The target is an AbrB family transcriptional regulator from Bifidobacterium.

Target sequence: MTEAASATPTQQFEALTTVYERLRHSTDAAELSEFARRPLPDKSDQSGYSRATALLEAVAGNPHTPLEDRIFLAQTMPFPNILVKLAQDESVEVRKAVAANEQDKNWLVGRLTKDESPEVREIALRNARTSWKMRLEGAQDPRTSPETLEFLAGFGGERAPGGPDVLTSMIRRAVALNPNTSPNVVSRLASDPSPEVRNAAQRRLATR

Starting nanobody, numbered sequentially rather than by an antibody scheme: EVQLVESGGGLVQAGGSLRLSCVASGIDFDDNLTAWYRQPPGNERDWVATIFDDYKKYADSVKGRFTVSRDNAKNTLYLQMNSLEPEDTATYYCWDDFDNIWGQGTLVTVSS

In silico complex, binder last:
Amino acid sequence: MTEAASATPTQQFEALTTVYERLRHSTDAAELSEFARRPLPDKSDQSGYSRATALLEAVAGNPHTPLEDRIFLAQTMPFPNILVKLAQDESVEVRKAVAANEQDKNWLVGRLTKDESPEVREIALRNARTSWKMRLEGAQDPRTSPETLEFLAGFGGERAPGGPDVLTSMIRRAVALNPNTSPNVVSRLASDPSPEVRNAAQRRLATR
Amino acid sequence: EVQLVESGGGLVQAGGSLRLSCVASGIDFDDNLTAWYRQPPGNERDWVATIFDDYKKYADSVKGRFTVSRDNAKNTLYLQMNSLEPEDTATYYCWDDFDNIWGQGTLVTVSS
Repeated sequence: MTEAASATPTQQFEALTTVYERLRHSTDAAELSEFARRPLPDKSDQSGYSRATALLEAVAGNPHTPLEDRIFLAQTMPFPNILVKLAQDESVEVRKAVAANEQDKNWLVGRLTKDESPEVREIALRNARTSWKMRLEGAQDPRTSPETLEFLAGFGGERAPGGPDVLTSMIRRAVALNPNTSPNVVSRLASDPSPEVRNAAQRRLATR
Repeated sequence: EVQLVESGGGLVQAGGSLRLSCVASGIDFDDNLTAWYRQPPGNERDWVATIFDDYKKYADSVKGRFTVSRDNAKNTLYLQMNSLEPEDTATYYCWDDFDNIWGQGTLVTVSS
């Protein structure tokens, strides 16, 4: 009976840090699932919105949160604090969902191009948010699959010389030189608009 | 919050020099691929120069006159522009590949 008078609506809630620590350590799957699926407040409620995203971070980082709910968060959330936790998830399925997430501000997809799982790396390399440097490094990586190499070799710009066009020709050249690239793709690159790509592909075809 | 802020633009006579800076906050440039673009009045944005790792590349129109560099201790990308021509008049933008983020631009006007 200590706080009966003068309480404001905000004082009716437990302190954020208390709830955060409880959720972070919870083993109650039903509680965790409820929080994971809770609709976010309107952005105009800035304090409620910030509180909700902080609690979702605790839930996302908790391995007792049901797999389906961790996948849901990985698929739908745009928030770096949440996605950082899910990018480090033990489940390949959760990390695949992060690698496929194309929401604004998912800057973690570049890290997932280096994931230990080939499946996660392949999805990350195909993500529209993946940086050009990471795509280039993927095109150079001998572990990259023939299918993903073919995808990467599909980048060619309608842009003026330079910028993405320069980067996309570097990627196509790297694909032409990659030992995993299928002979069919190398043959197509031998007719590429870029001399550097054509030369790389033609040399590759001459050695086989 | 991630931001790129360009500075160093201004009015300069043909044959002159300017040094543009782009300071990043909220991210570190590190080894990221970064670039300079420019948009001449009434035209589309054109690529100028790119830097990452040991790699630097320039548009043909600026080779030998412009130099891109980066100081990671200051988290700053630079564009040294020498022998400026009226055709270099444009708003110059910094771009970071990793976050796909643009600066607000800095205007360079080269008078004859």

None of these binders was made or tested; their structures and binding effects are all computed predictions.

The first mutant, Tyr55Leu, was expected to be a weaker binder than the starting design, which remained the parent. In the binder's CDR2 loop, Tyr55 had rested against the target's Met170, whereas the leucine mutant could not be placed reliably on the target. Leucine is ordinarily a reasonable partner for methionine, so this contact alone did not explain the result.

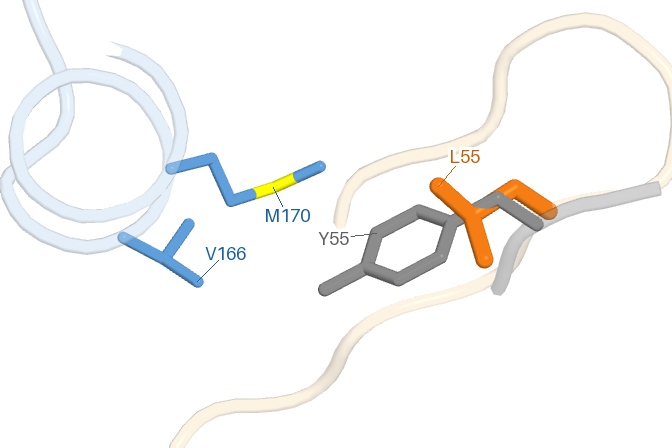
Tyr55Leu beside target Val166 and Met170, with the old side chain in gray, the new one in orange and the target's residues in blue. These views use one predicted model apiece and draw its polar contacts as dashes; the text counts only contacts that most of the models share.

Leu33His, in CDR1, also gave a weaker predicted binder. The leucine had lain against target Lys133 and Leu167, and with histidine no dependable binding geometry emerged. A polar ring may have been a poor match for the hydrocarbon parts of those side chains.

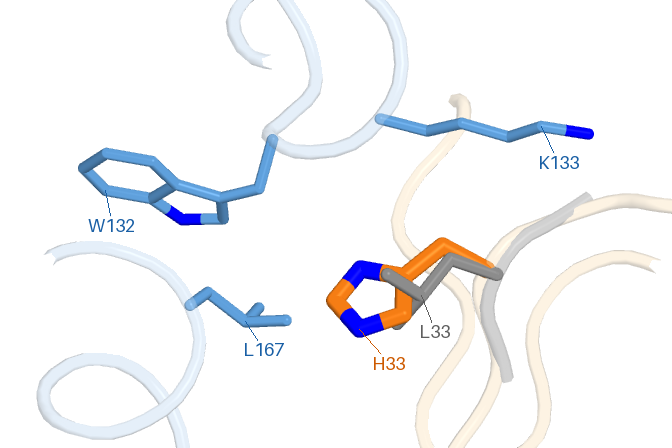
Leu33His laid onto the parent's pose, near target Trp132, Lys133 and Leu167.

Phe52Leu/Asp99Tyr was expected to be a much stronger binder and became the parent. In CDR2, Phe52 had touched target Lys133, Leu136 and Met170, and the smaller leucine kept only Lys133. In CDR3, Asp99 had just grazed target Trp107, while tyrosine packed against it. Elsewhere, target Lys133 lost its contact with binder Leu33 and its salt bridge to binder Asp53. The new aromatic pairing could plausibly have outweighed these losses, but neither change was tried alone, so the credit could not be assigned.

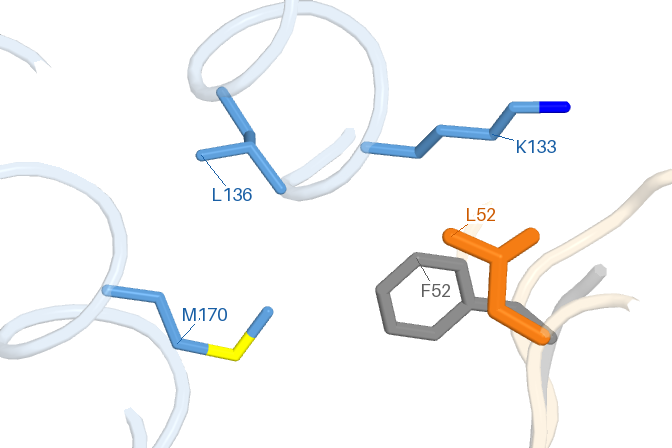
Phe52Leu with target Lys133, Leu136 and Met170.

With Asp97Glu, predicted binding became much weaker. Asp97, in CDR3, had fitted against target Ser131 and Trp132 while hydrogen bonding to the backbone of Trp132 and Lys133. Glutamate kept the charge, yet yielded no convincing complex. Hydrogen bonds to a backbone demand precise distances and angles, and one extra methylene probably carried the carboxylate out of position.

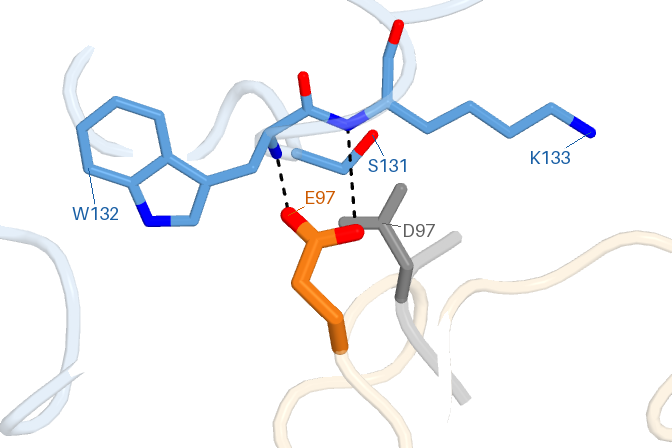
Asp97Glu next to target Ser131, Trp132 and Lys133.

Asp31Leu was likewise expected to bind far more weakly. In the parent, this CDR1 aspartate held target Lys133 through both a backbone hydrogen bond and a salt bridge. Leucine left the binder's placement uncertain, perhaps because it offered the lysine no negative charge.

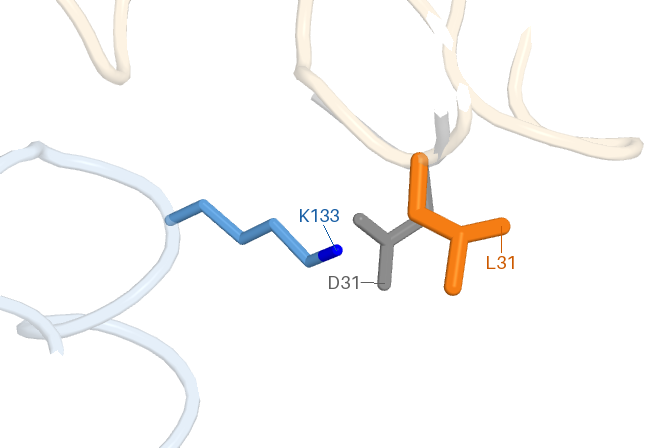
Asp31Leu laid onto the parent's pose, beside target Lys133.

The pair Leu33Tyr/Asp97Tyr produced a much weaker predicted binder. Leu33 had contacted target Leu167, and Asp97 had engaged the target from Ser131 to Lys133. With two bulky rings in their place, no trustworthy arrangement was found. Crowding and the loss of the carboxylate were both possible causes, which this mutant could not separate.

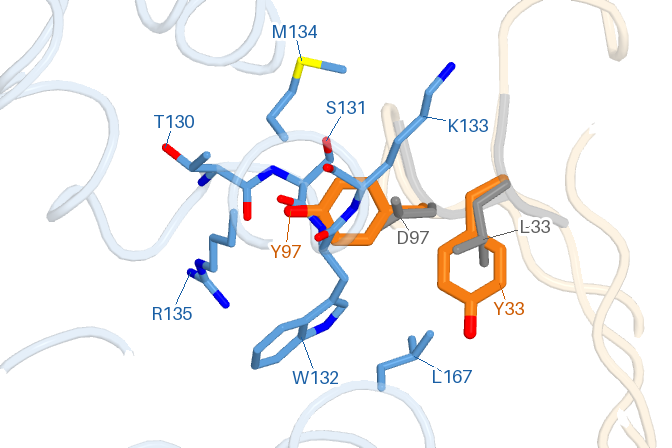
Leu33Tyr/Asp97Tyr laid onto the parent's pose, with target Thr130 through Arg135 and Leu167.

A much weaker binder was also expected from Asp97Asn/Phe98Tyr. The parent used Asp97 to grip the target backbone and its CDR3 neighbor Phe98 to cover target Trp107, but the mutant had no well-defined position. Asparagine has nearly the shape of aspartate, although it is neutral and trades an acceptor oxygen for a donor group. That may have spoiled the hydrogen bonds, but the added hydroxyl at position 98 could also have contributed.

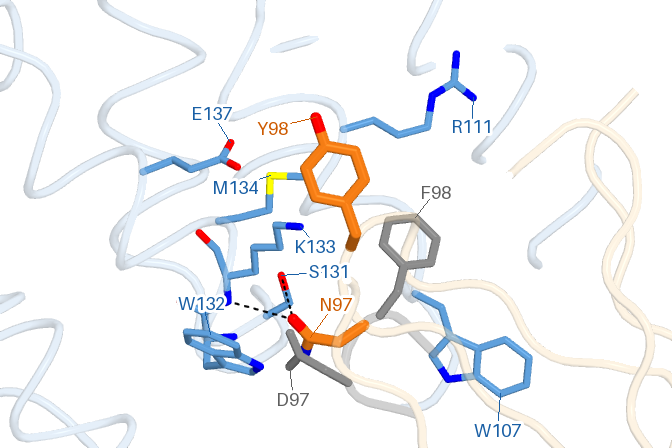
Asp97Asn/Phe98Tyr among target residues including Trp107, Ser131, Trp132 and Lys133.

Leu33Val/Phe98Leu was expected to bind about as well as the parent, which was kept. Valine preserved the contact with target Leu167 and added one with Lys133, while Leu98 only brushed target Trp107 and Ser131 where phenylalanine had packed on the tryptophan. Binder Asp53 regained its salt bridge to target Lys133, and binder Leu52 lost contact with that lysine. The gains and losses may simply have cancelled.

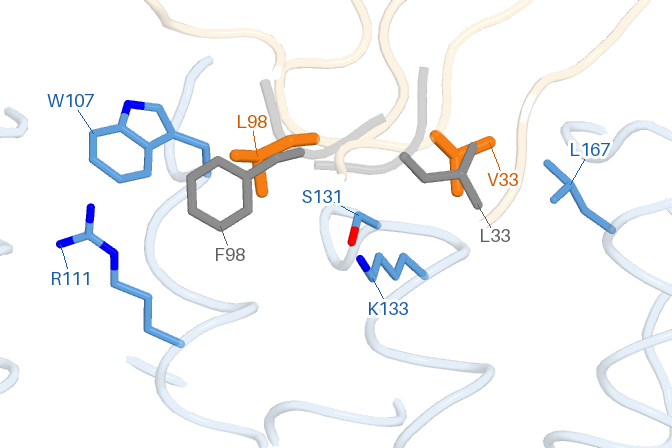
Leu33Val/Phe98Leu with target Trp107, Arg111, Ser131, Lys133 and Leu167.

Phe98Asp made for a weaker predicted binder. The ring's packing against target Trp107 gave way to glancing contacts with Trp107 and Ser131, although binder Leu33 picked up target Lys133. A short, charged side chain was presumably a poor cover for the broad face of a tryptophan.

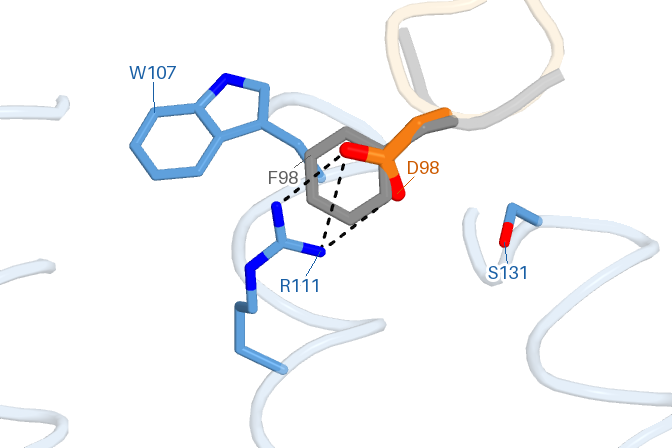
Phe98Asp near target Trp107, Arg111 and Ser131.

Asp31Lys was expected to be a far weaker binder. The backbone hydrogen bond to target Lys133 survived, since it needed no particular side chain, but the salt bridge disappeared and the binder shifted on the target. Placing one positive charge near another probably replaced an attraction with a repulsion.

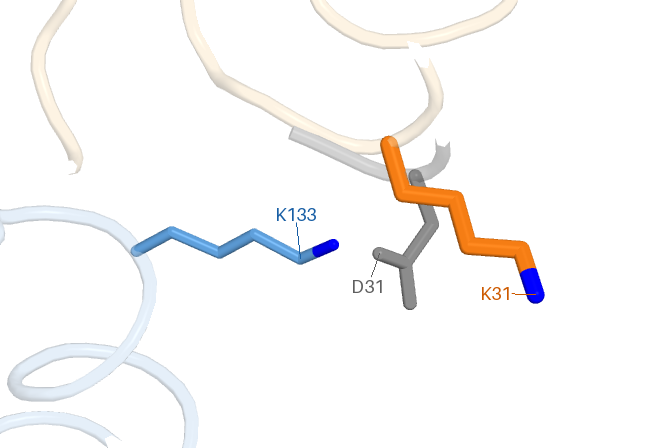
Asp31Lys beside target Lys133.

On its own, Asp97Tyr weakened predicted binding greatly. The aspartate's hydrogen bonds to the backbone of target Trp132 and Lys133 were replaced by no reliable interface. This change was therefore sufficient for a large loss like that of the earlier double tyrosine mutant, leaving the effect of Leu33Tyr unknown.

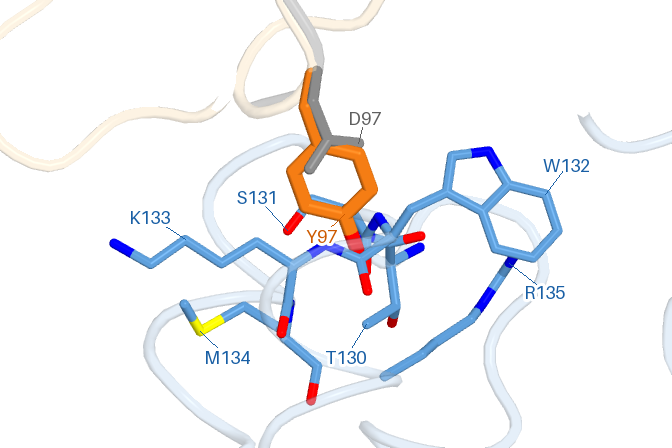
Asp97Tyr laid onto the parent's pose, along target Thr130 through Arg135.

For Asn32Gln/Phe98Leu, the expectation was a weaker binder. Position 32, in CDR1, made only marginal contact with target Lys133 as either amide, and Leu98 again merely skimmed target Trp107 and Ser131. Binder Leu33 gained contact with Lys133, but binder Asp31 lost its salt bridge to it. Losing that charge pair along with the aromatic packing could account for the decline, though neither change was isolated.

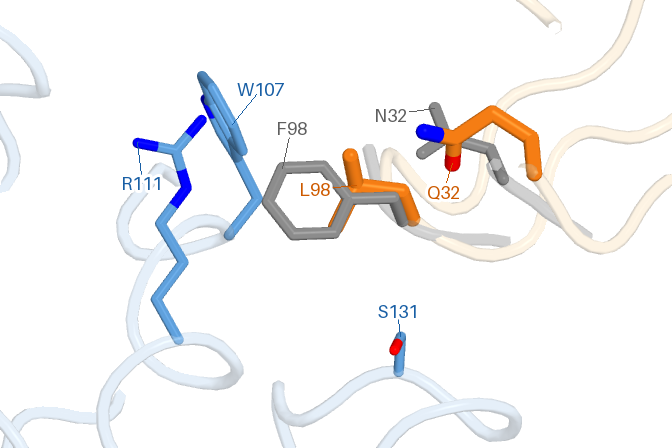
Asn32Gln/Phe98Leu with target Trp107, Arg111 and Ser131.

Asp97Trp came out as a much weaker predicted binder. Where aspartate had nestled against target Ser131 and Trp132, tryptophan gave no credible docking arrangement. Its large ring could not reproduce the carboxylate's hydrogen bonds and was probably hard to accommodate so near the target backbone.

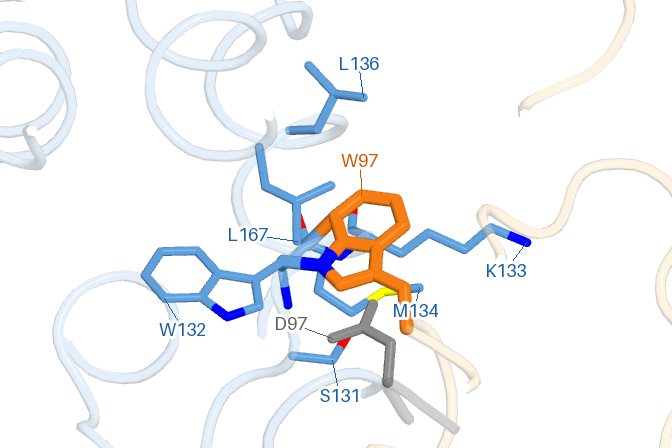
Asp97Trp among target residues including Ser131, Trp132, Lys133 and Leu167.

Asp31Phe, too, was expected to bind much more weakly. It removed the acid that had paired with target Lys133, and the binder's position became uncertain. Aliphatic, basic and aromatic replacements had now all fared badly here, suggesting that the negative charge was what mattered.

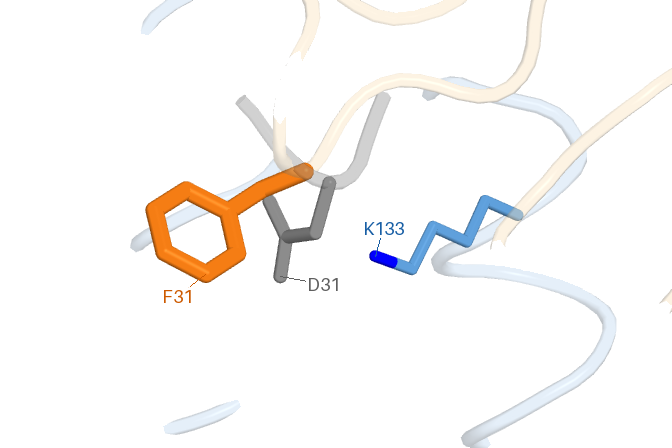
Asp31Phe laid onto the parent's pose, next to target Lys133.

Phe98Trp was expected to be a stronger binder and was carried forward into the new parent. Phenylalanine had packed only against target Trp107, whereas tryptophan kept that contact and reached Gly110, Arg111 and Met134 as well. The larger ring appeared to fill more of this helical surface, where glycine's lack of a side chain can leave room for a flat group.

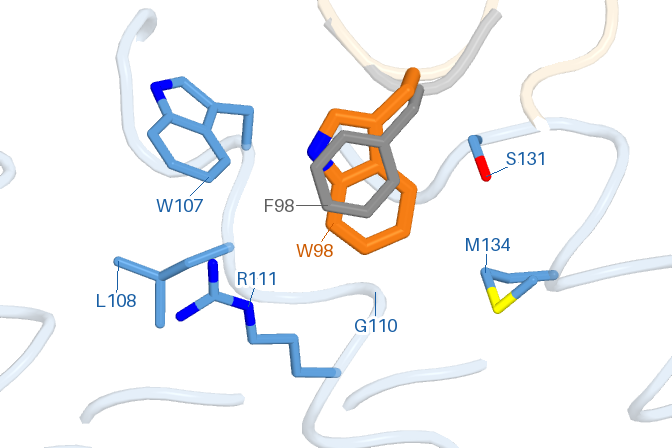
Phe98Trp with target residues including Trp107, Gly110, Arg111 and Met134.

Against that parent, Trp98Glu gave a weaker predicted binder. The broad contact with target Trp107, Gly110, Arg111 and Met134 shrank to light touches on Trp107 and Ser131, and no salt bridge formed with Arg111. As with aspartate earlier, this patch seemed to reward surface coverage more than negative charge.

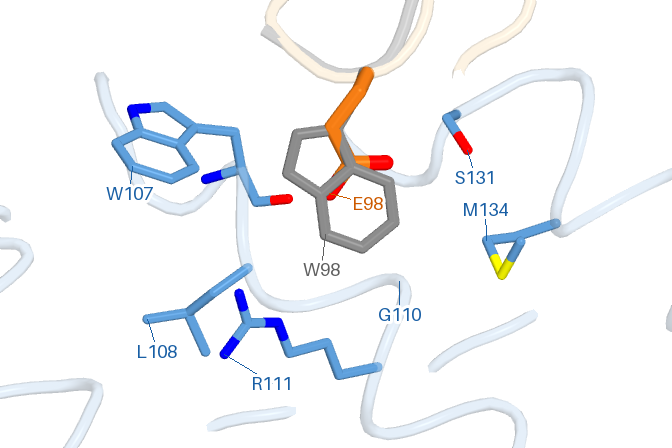
Trp98Glu near target residues including Trp107, Arg111, Ser131 and Met134.

Tyr55Asp yielded a stronger predicted binder, which took over as the parent. Tyrosine had leaned on target Met170, and aspartate scarcely reached it. However, the binder's framework residue Tyr37 gained packing against target Pro164, and its CDR2 residue Lys57 settled onto Met170. The benefit may thus have been indirect, through a small adjustment in fit. A ring was evidently dispensable at position 55, though the contacts did not reveal why aspartate helped when leucine, in an earlier parent, had hurt.

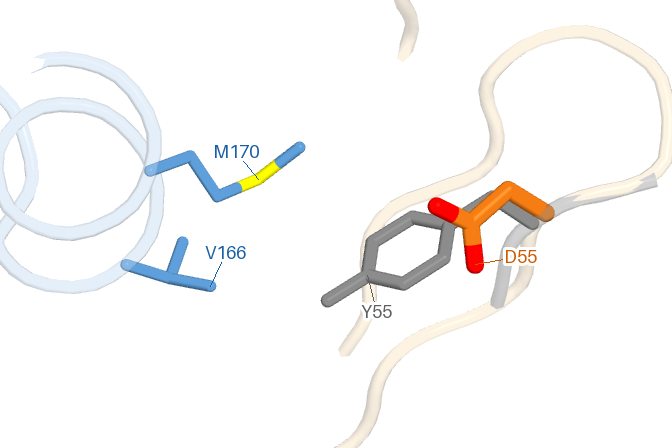
Tyr55Asp beside target Val166 and Met170.

Lys57Arg left expected binding essentially unchanged, and the parent kept its lysine. Arginine retained the contact with target Met170, added one with Val166 and formed a salt bridge to Glu196. Why these additions brought no gain was unclear, although a surface salt bridge often does little more than repay the cost of displacing water.

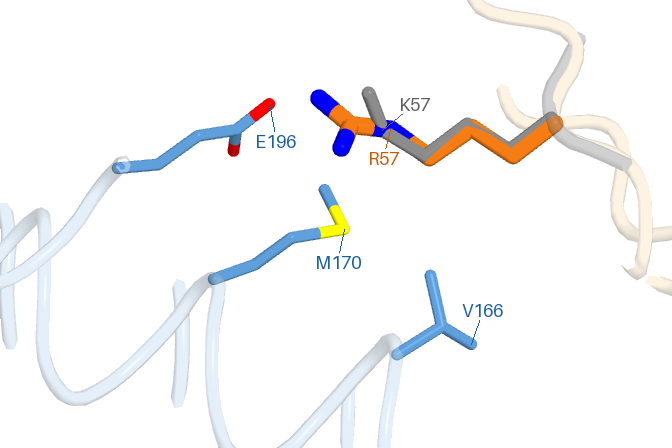
Lys57Arg with target Val166, Met170 and Glu196.

The best design overall was Phe52Leu/Tyr55Asp/Phe98Trp/Asp99Tyr. It had a confidently modelled interface and was expected to be a much stronger binder than the starting nanobody.

Final sequence: EVQLVESGGGLVQAGGSLRLSCVASGIDFDDNLTAWYRQPPGNERDWVATILDDDKKYADSVKGRFTVSRDNAKNTLYLQMNSLEPEDTATYYCWDDWYNIWGQGTLVTVSS

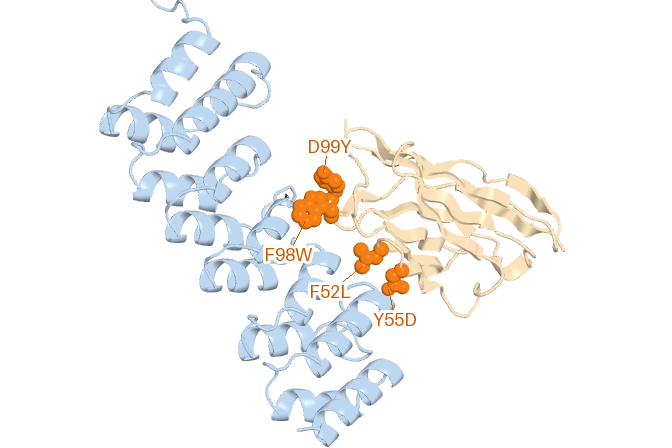
The whole final complex, with the target in pale blue, the binder in pale orange and the side chains that differ from the start as orange spheres.

Taken together, the predictions favored a binder with two aspartates around target Lys133: Asp31 to pair with its charge, and Asp97 to hydrogen bond to the backbone there and at Trp132. Next to these they favored aromatic CDR3 residues over target Trp107, with tryptophan best at position 98, where it also reached Gly110, Arg111 and Met134. Binder Tyr99 shared Trp107, although its benefit was seen only together with Leu52.

Nonpolar packing completed the modelled interface. Binder position 33 suited an aliphatic residue against target Leu167, with valine tolerated in a double mutant, and position 57 accepted lysine or arginine against target Met170. Aspartate was preferred to tyrosine at binder position 55. Binder Tyr37, Trp47 and Trp95 met target Pro164, Val166 and the Trp132 and Leu167 pair, respectively, but were never varied. The predictions argued against histidine at 33, leucine at 55, an acid at 98 and, most strongly, replacing Asp31 or Asp97, the latter even with glutamate.